Side-chain requirements for a minibinder against a VapC family toxin

The chemical problem at this site was to cover a surface of mixed character, where aromatic and aliphatic side chains lay beside glutamates and backbone groups able to form hydrogen bonds. The target was a VapC family toxin of a type II toxin-antitoxin system from a Dehalococcoidia bacterium, and the binder was a helical protein of 91 residues. Nothing was assayed; all structures and effects on binding were model predictions.

Target: MQPLKPWCVLDASTAVAWLSDVGDIGIWARRQLVARFPAAPDLVLYETSNALRSLALRDVVTWEQARAMQRELVGAQIATFPFPALATRTWELAPNLTTYDASYVALAELLEAPLITLDQRLARAPGVRCEIVAYAEGV

Starting binder: DDELRREVEEMLAQLKKRLSPEQLEIFRKEMKEIIKKYEGKSASEIFLAAQEVLQKLRKKKIFTRDQASHAMALFVLVIRLLRRERAERNQ

Folding the sequences together gives this model.
């Protein structure tokens, strides 16, 4: 019997926590990525890089730390997917989700994999057809 | 109206813009082998096998990152179409 390493999809919130958070949120995020094989839309690279830039602008991390985190993001073994594969489903979700959020959901549905996110509001979004694994305080 | 078939056709067009004829033949051969070898396995197992093959092609510099990601996306859509068709036949 071969061990299974199930897929997951991560969004930028999880990626930022994985790269930068030293507390319980970061521990949780890194645990999710060790347990699973991660995928994301190409968008994750831009969104996460922009979030790291914002952390540096706000002095939460140094610019040197943010650059190191961005290099780690680019070097990570995240399987990325192009927008054309997600376009139809992201549009179907447009009444209730931004295109950015819908792209992560669309990929999770496509792969039949859970979406790992810090945004608990995604778990309640109407029309979503994938499992949402959202961070919950103290759990 | 069959959205999944249309998505497959659109993604195939995107892949044809990106791959040489030789690269397309490599892709077809490798994907046929995965489908045959993993018959009866879960979708997740089939997708993981495809990702491993495409990563090897990237490491050998036979495919770029962009080419591999488009190839993977098409494969996933094709597998979903094939599995849907089998499910319809069993009803």
């Amino acid at each position: 019997m071969q061990p299974l390493k199930p897929w997951c999809v991560l969004d930028a919130s999880t990626a930022v926590a994985w790269l930068s958070d030293v507390g319980d949120i970061g521990i949780w995020a890194r645990r999710q990525l060790v347990a699973r094989f991660p995928a994301a839309p190409d968008l994750v690279l831009y969104e996460t890089s922009n979030a790291l830039r914002s952390l540096a602008l706000r002095d939460v991390v140094t610019w040197e730390q943010a650059r190191a985190m961005q290099r780690e993001l680019v070097g990570a073994q995240i399987a990325t997917f192009p927008f054309p594969a997600l376009a139809t489903r992201t549009w179907e979700l447009a009444p209730n989700l931004t295109t950015y959020d819908a792209s992560y959901v669309a990929l999770a549905e496509l792969l039949e994999a859970p979406l790992i996110t810090l945004d608990q509001r995604l778990a309640r979004a109407p029309g979503v057809r994938c499992e949402i694994v959202a961070y919950a305080e103290g759990v | 109206d069959d959205e999944l078939r249309r998505e497959v056709e659109e993604m195939l067009a995107q892949l044809k813009k990106r791959l040489s004829p030789e690269q397309l033949e490599i892709f077809r051969k490798e994907m046929k082998e995965i489908i045959k070898k993993y018959e009866g396995k879960s979708a997740s197992e089939i997708f993981l096998a495809a990702q491993e093959v495409l990563q090897k092609l990237r490491k050998k510099k036979i495919f770029t990152r962009d080419q591999a990601s488009h190839a993977m996306a098409l494969f996933v859509l094709v597998i979903r179409l094939l599995r849907r068709e089998r499910a319809e036949r069993n009803q």

Each mutant was built on, and compared with, the best design so far, termed the template. All mutations were in the binder.

(1) In p.Glu7Gln/p.Gln51Trp, the original Glu7 grazed target Thr88, while Gln51, in helix 3, lay against target Trp7, Phe37 and Ala79. Binding was predicted to improve, and this mutant became the template. Trp51 kept the same partners, and Gln7 brushed target Thr88 and Arg89. The broad indole probably suited the aromatic patch better than an amide, although neither mutation was tested alone.

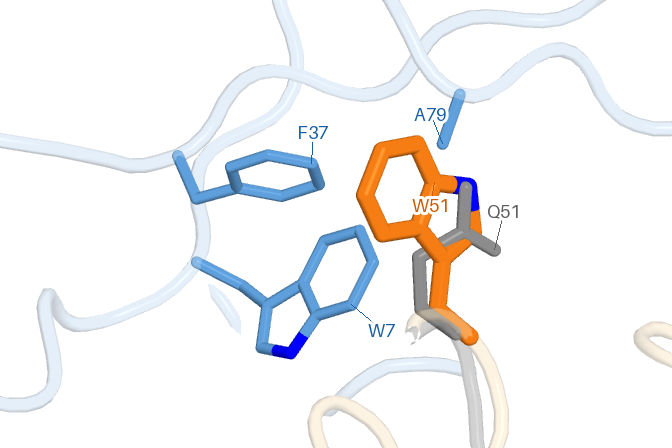
The p.Gln51Trp site with target Trp7, Phe37 and Ala79; in close-ups the old side chain is gray, the new one orange and the target blue. Throughout, dashed lines are the polar contacts of just the one model drawn; some don't hold up in repeat predictions, and the text doesn't count them.

(2) The mutant p.Phe47Asn/p.Arg65His/p.Arg80His replaced Phe47, which rested on target Trp7 and Leu111, and Arg65, which skimmed target Thr80. It also replaced Arg80 of helix 4, which hydrogen-bonded to the backbone of target Glu109 and Leu110 and formed a salt bridge with Glu112. The target was expected to be bound less well than by the template. None of the new residues held a stable contact, and the binder shifted position. Histidine, short and mostly neutral, was probably a poor substitute for Arg80.

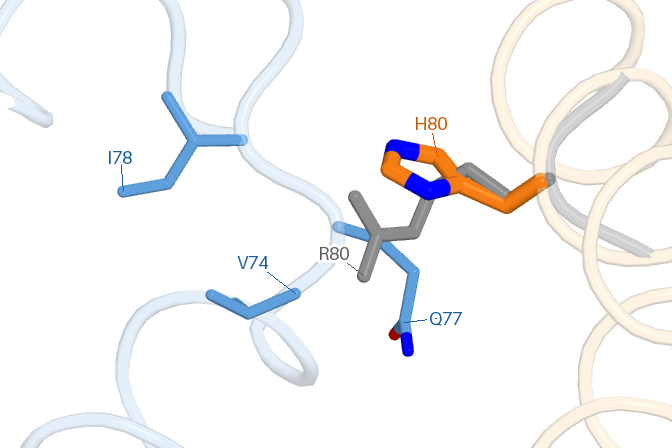
The p.Arg80His site with target Val74, Gln77 and Ile78, the old binder laid onto the new pose.

(3) In p.Phe47Ile/p.Ser69Gly/p.Arg80Leu, the same Phe47 and Arg80 were exchanged, along with Ser69, which hydrogen-bonded to the backbone of target Thr80. The modelled complex was far looser than the template's. No reliable binding arrangement emerged, so contacts could not be assigned. Leucine could form no salt bridge, and glycine lacked the hydroxyl and may have weakened helix 4.

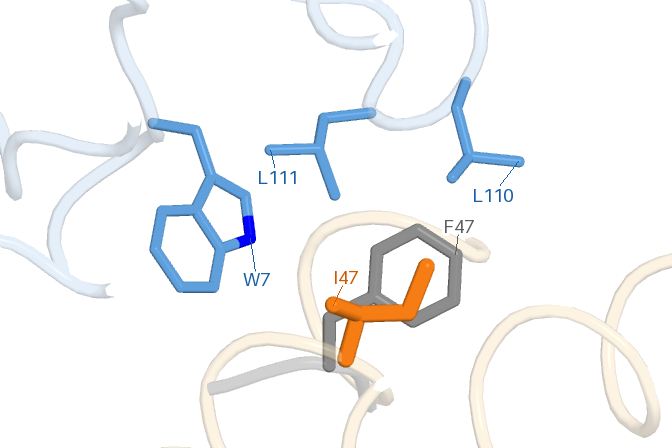
The p.Phe47Ile site with target Trp7, Leu110 and Leu111.

(4) The mutant p.Phe27Leu/p.Arg80Lys altered Phe27, which had no lasting target contact, and the salt-bridging Arg80. Predicted binding stayed where it was, and the template was retained. Lys80 preserved the bridge to target Glu112 and the hydrogen bond to Leu110, though not that to Glu109, suggesting that a long cation sufficed.

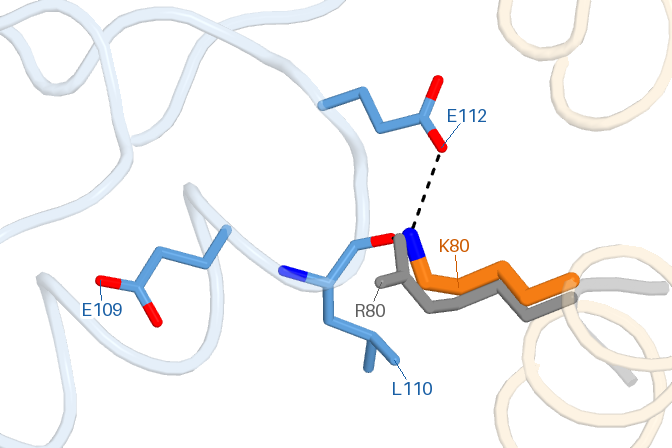
The p.Arg80Lys site with target Glu109, Leu110 and Glu112.

(5) Before p.Phe47Ala/p.Leu48Ala/p.Leu77Trp, Phe47 covered target Trp7 and Leu111, Leu48 met target Leu4 and Phe37, and Leu77 touched target Leu110. Following these mutations, the target was predicted to be bound better, and all were carried forward. Ala47 still touched target Trp7, and Ala48 target Phe37, while binder Trp77 added a hydrogen bond to the backbone of target Ala85. Binder Gln7, Tyr38 and Glu52 gained contacts with target Pro84, Leu4 and Phe37, respectively. Smaller side chains may have let helix 3 settle closer, but the contributions were not separated.

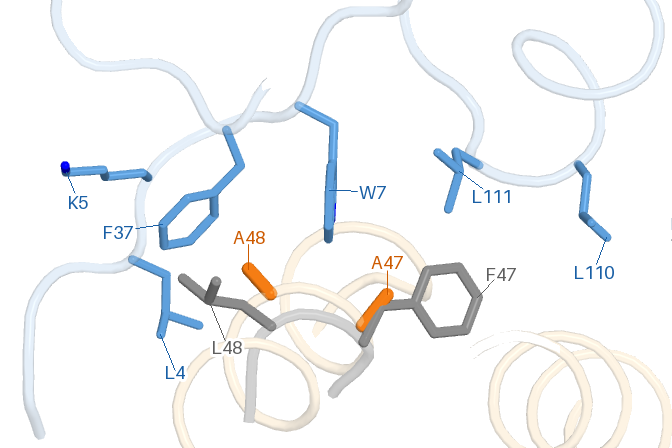
The p.Phe47Ala/p.Leu48Ala sites with target Leu4, Trp7, Phe37 and Leu111.

(6) In p.His70Tyr/p.Met72Leu, the outgoing His70 lay on target Pro82, and Met72 on target Trp7 and Phe81. The complex was computed to be tighter, making this the new template. Tyr70 remained on Pro82, and Leu72 touched only Phe81. With no partners gained, the contacts did not explain the result; tyrosine may have stacked better on proline, or leucine offered a less flexible fit.

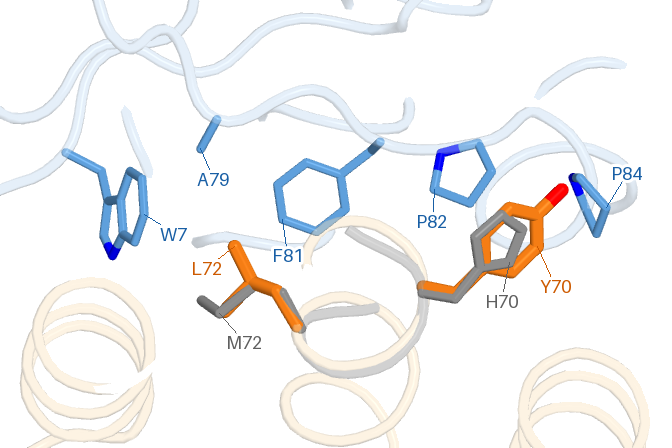
The p.His70Tyr/p.Met72Leu sites with target Trp7, Phe81 and Pro82.

(7) The mutant p.Ala49His/p.Gln55Leu changed Ala49, which touched target Leu4, and Gln55, which hydrogen-bonded to target Gln77. Modelled binding was essentially unaltered, and neither mutation was kept. His49 stayed on Leu4 and Leu55 leaned against Gln77, so nonpolar contact apparently could replace that hydrogen bond.

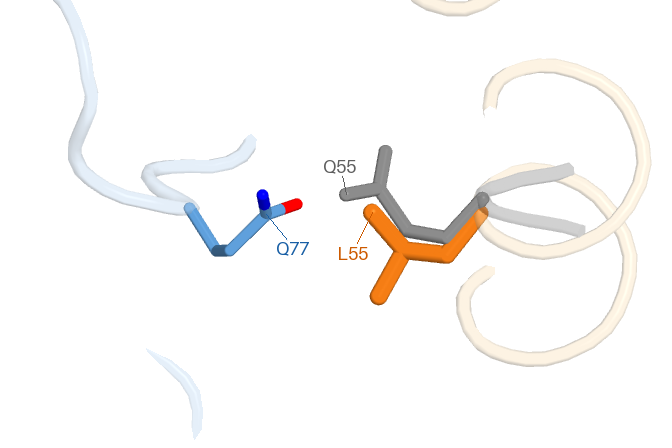
The p.Gln55Leu site with target Gln77.

(8) In p.Gln7Lys/p.Leu72Val, Gln7 had hydrogen-bonded to the backbone of target Pro84, and Leu72 had rested on target Phe81. The target was predicted to be bound far worse than by the template. Both replacements kept those contacts, but binder Gln14 lost its contact with target Pro84, Trp51 that with Ile78, and Gln55 its hydrogen bond to Gln77. Short, β-branched valine may have disturbed the seating of helix 4, though the added charge could also have been responsible.

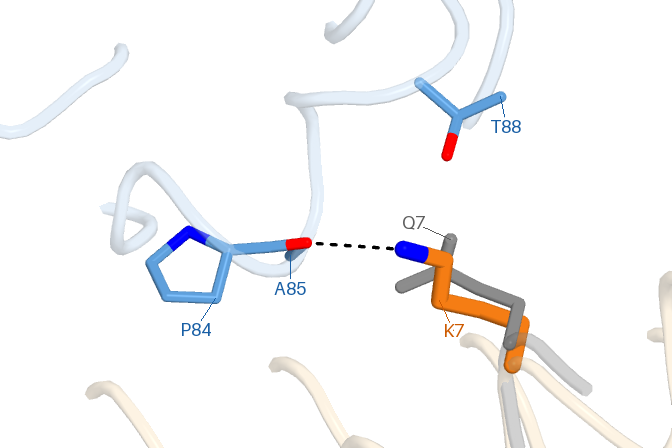
The p.Gln7Lys site with target Pro84, Ala85 and Thr88.

(9) The mutant p.Ile34Leu/p.Glu52Gln altered Ile34, which had no persistent target partner, and Glu52, which lay against target Phe37. The modelled complex was about as tight as the template's, and the template stood. Leu34 made no steady contact either, and Gln52 stayed on Phe37, implying that this contact needed no charge.

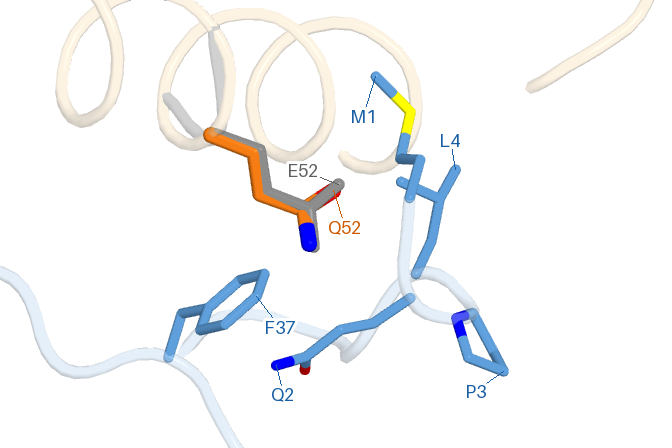
The p.Glu52Gln site with target Met1, Leu4 and Phe37.

(10) In p.Glu39Ala/p.Glu52Gln, the same mutation beside target Phe37 accompanied one at Glu39, a loop residue without stable target contacts. Predicted binding held level, and the mutant was set aside. Gln52 now also reached target Met1 and hydrogen-bonded to the backbone of Gln2. Contacts with this presumably mobile terminus seemed to be worth little.

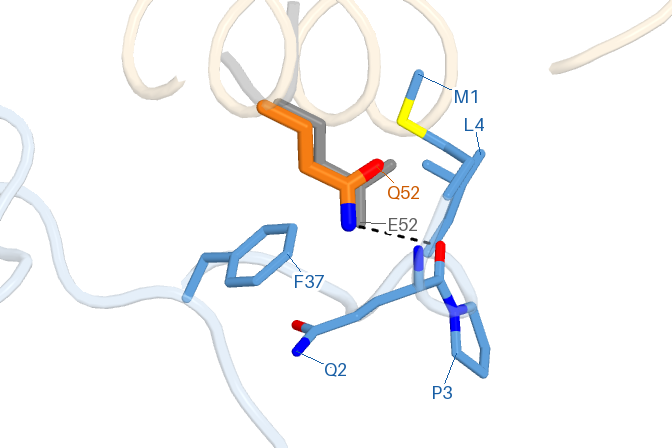
The p.Glu52Gln site with target Met1, Gln2 and Phe37.

(11) The mutant p.Arg80Lys/p.Arg84Ala replaced Arg80, then bonded to target Glu112 and the Leu110 backbone, and Arg84, which made no regular contact. The target was expected to be bound about as well as by the template, which remained in place. Lys80 lost the backbone hydrogen bond but lay on Leu110 and kept the salt bridge, suggesting that charge mattered more.

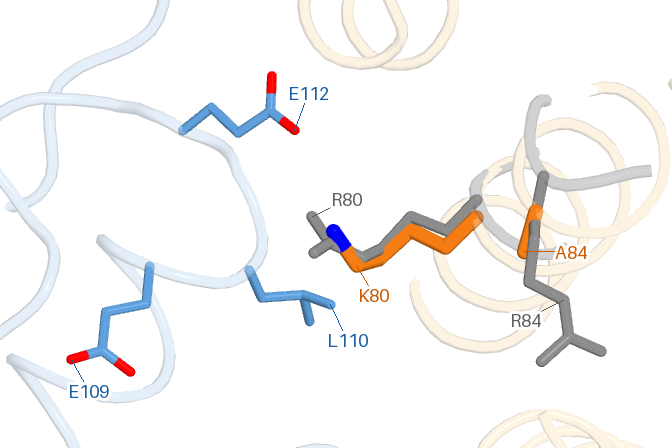
The p.Arg80Lys/p.Arg84Ala sites with target Glu109, Leu110 and Glu112.

(12) In p.Asp1Leu/p.Glu52Gln/p.Arg80Lys, the non-contacting Asp1 was changed together with Glu52, on target Phe37, and Arg80, paired with target Glu112. The predicted complex was no tighter or looser, and nothing was carried forward. Gln52 and Lys80 retained those partners and Leu1 found none, consistent with the earlier tolerance of both conservative exchanges.

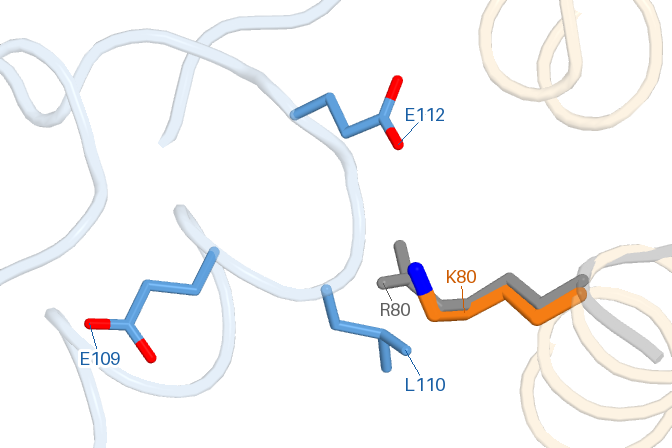
The p.Arg80Lys site with target Glu109, Leu110 and Glu112.

(13) The mutant p.Gln14Glu/p.Gln55Leu altered Gln14, which touched target Pro84, and Gln55, the hydrogen-bond partner of target Gln77. Computed binding stayed much the same, as did the template. Glu14 had no steady partner, Leu55 rested on Gln77, and binder Trp51 lost contact with target Ile78. The lost contacts therefore appeared dispensable.

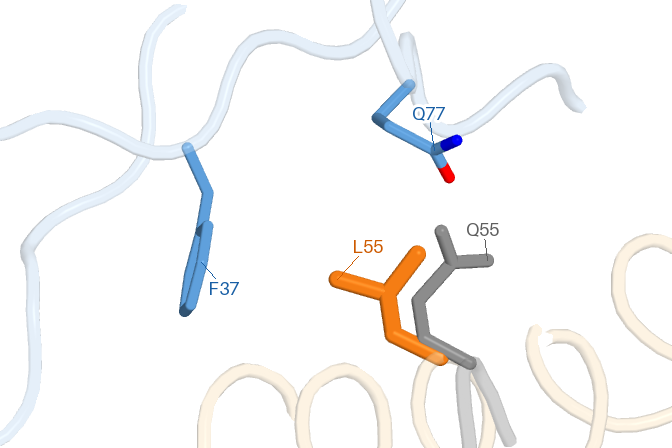
The p.Gln55Leu site with target Phe37 and Gln77.

(14) In p.Gln7Leu/p.Gln14Phe, both original glutamines met target Pro84, Gln7 through a backbone hydrogen bond. The target was predicted to be bound worse, and the mutant was discarded. Leu7 only grazed Pro84, Phe14 found no stable partner, and binder Arg80 lost its salt bridge to target Glu112. Leucine's inability to hydrogen-bond and the loss of the bridge may both have contributed.

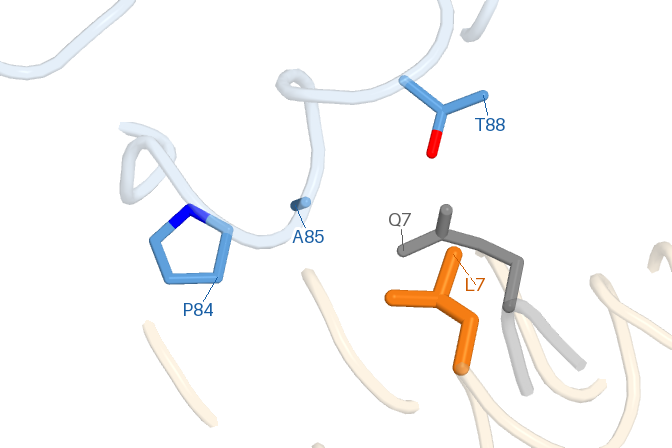
The p.Gln7Leu site with target Pro84, Ala85 and Thr88.

(15) Before p.Ala48Ile/p.Trp77Leu, Ala48 sat against target Trp7 and Phe37, while Trp77 touched target Leu110 and hydrogen-bonded to the Ala85 backbone. The modelled complex was looser than the template's. Ile48 kept its partners, but Leu77 could not form the hydrogen bond, and binder Gln7, Gln14 and Tyr38 lost contacts. This partial reversal of mutant 5 supported a small residue at 48, a hydrogen-bond donor at 77, or both.

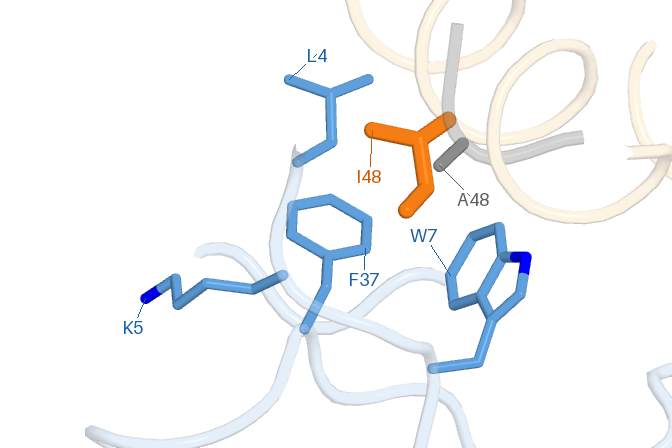
The p.Ala48Ile site with target Leu4, Trp7 and Phe37.

(16) The mutant p.Ser44Asp/p.Glu45Gln changed Ser44, whose backbone hydrogen-bonded to target Trp7, and Glu45, which lay on target Leu4. Predicted binding worsened. Asp44 added hydrogen bonds to Trp7, yet Gln45 scarcely reached Leu4, and binder Trp51 lost contact with target Phe37. The new bonds may not have repaid the lost packing or the cost of desolvating a carboxylate.

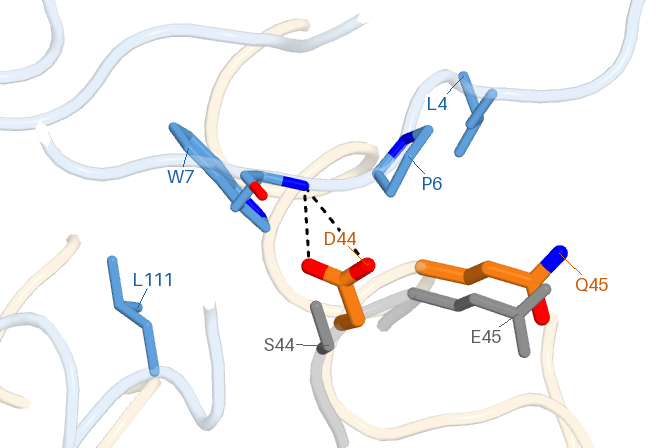
The p.Ser44Asp/p.Glu45Gln sites with target Leu4, Pro6, Trp7 and Leu111.

(17) In p.Arg58Lys/p.Lys60Glu/p.Trp77Tyr, Arg58 had brushed target Gln77, Lys60 had no fixed partner, and Trp77 had engaged target Ala85 and Leu110. The target was expected to be bound about equally well, so the template was kept. Lys58 and Glu60 made no steady contacts, while Tyr77 preserved the Ala85 hydrogen bond and Leu110 packing, suggesting that either aromatic donor served. Binder Gln7 switched its hydrogen bond from target Pro84 to Thr88.

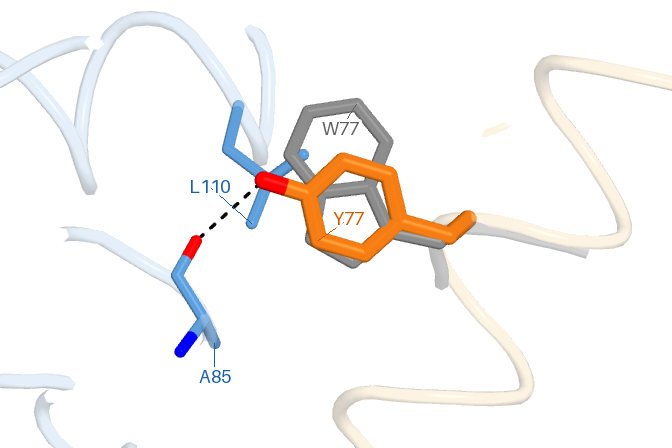
The p.Trp77Tyr site with target Ala85 and Leu110.

The best design was mutant 6, which carried p.Glu7Gln/p.Phe47Ala/p.Leu48Ala/p.Gln51Trp/p.His70Tyr/p.Met72Leu/p.Leu77Trp. It was predicted to bind far better than the starting design, with a confidently modelled interface.

Final binder: DDELRRQVEEMLAQLKKRLSPEQLEIFRKEMKEIIKKYEGKSASEIAAAAWEVLQKLRKKKIFTRDQASYALALFVWVIRLLRRERAERNQ

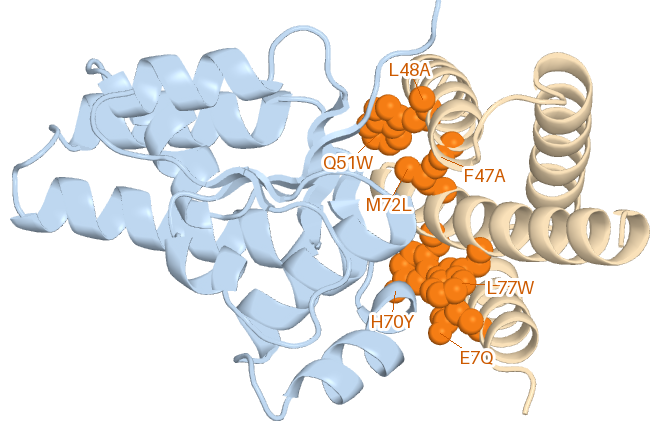
The final complex, with the target pale blue, the binder pale orange and side chains differing from the start as orange spheres.

Although mutations were only tested in groups, the predictions favored an interface carried by binder helices 3 and 4. On helix 3 they favored tryptophan at 51 and alanines at 47 and 48 over target Trp7 and Phe37. On helix 4 they favored tyrosine at 70 on target Pro82, leucine at 72 on Phe81, tryptophan or tyrosine at 77 between Ala85 and Leu110, and arginine or lysine at 80 facing Glu112. Binder Ser69, bonded to target Thr80, and Val76, against Phe81, Leu110 and Leu111, completed this face. Glutamine at binder position 7 supplied a polar contact near target Pro84, while positions 49, 52 and 55 accepted the replacements tried.

The predictions disfavored combinations that removed the long cation at binder position 80, placed valine at 72 with lysine at 7, made 7 and 14 hydrophobic, enlarged 48 while removing the donor at 77, or paired aspartate at 44 with glutamine at 45.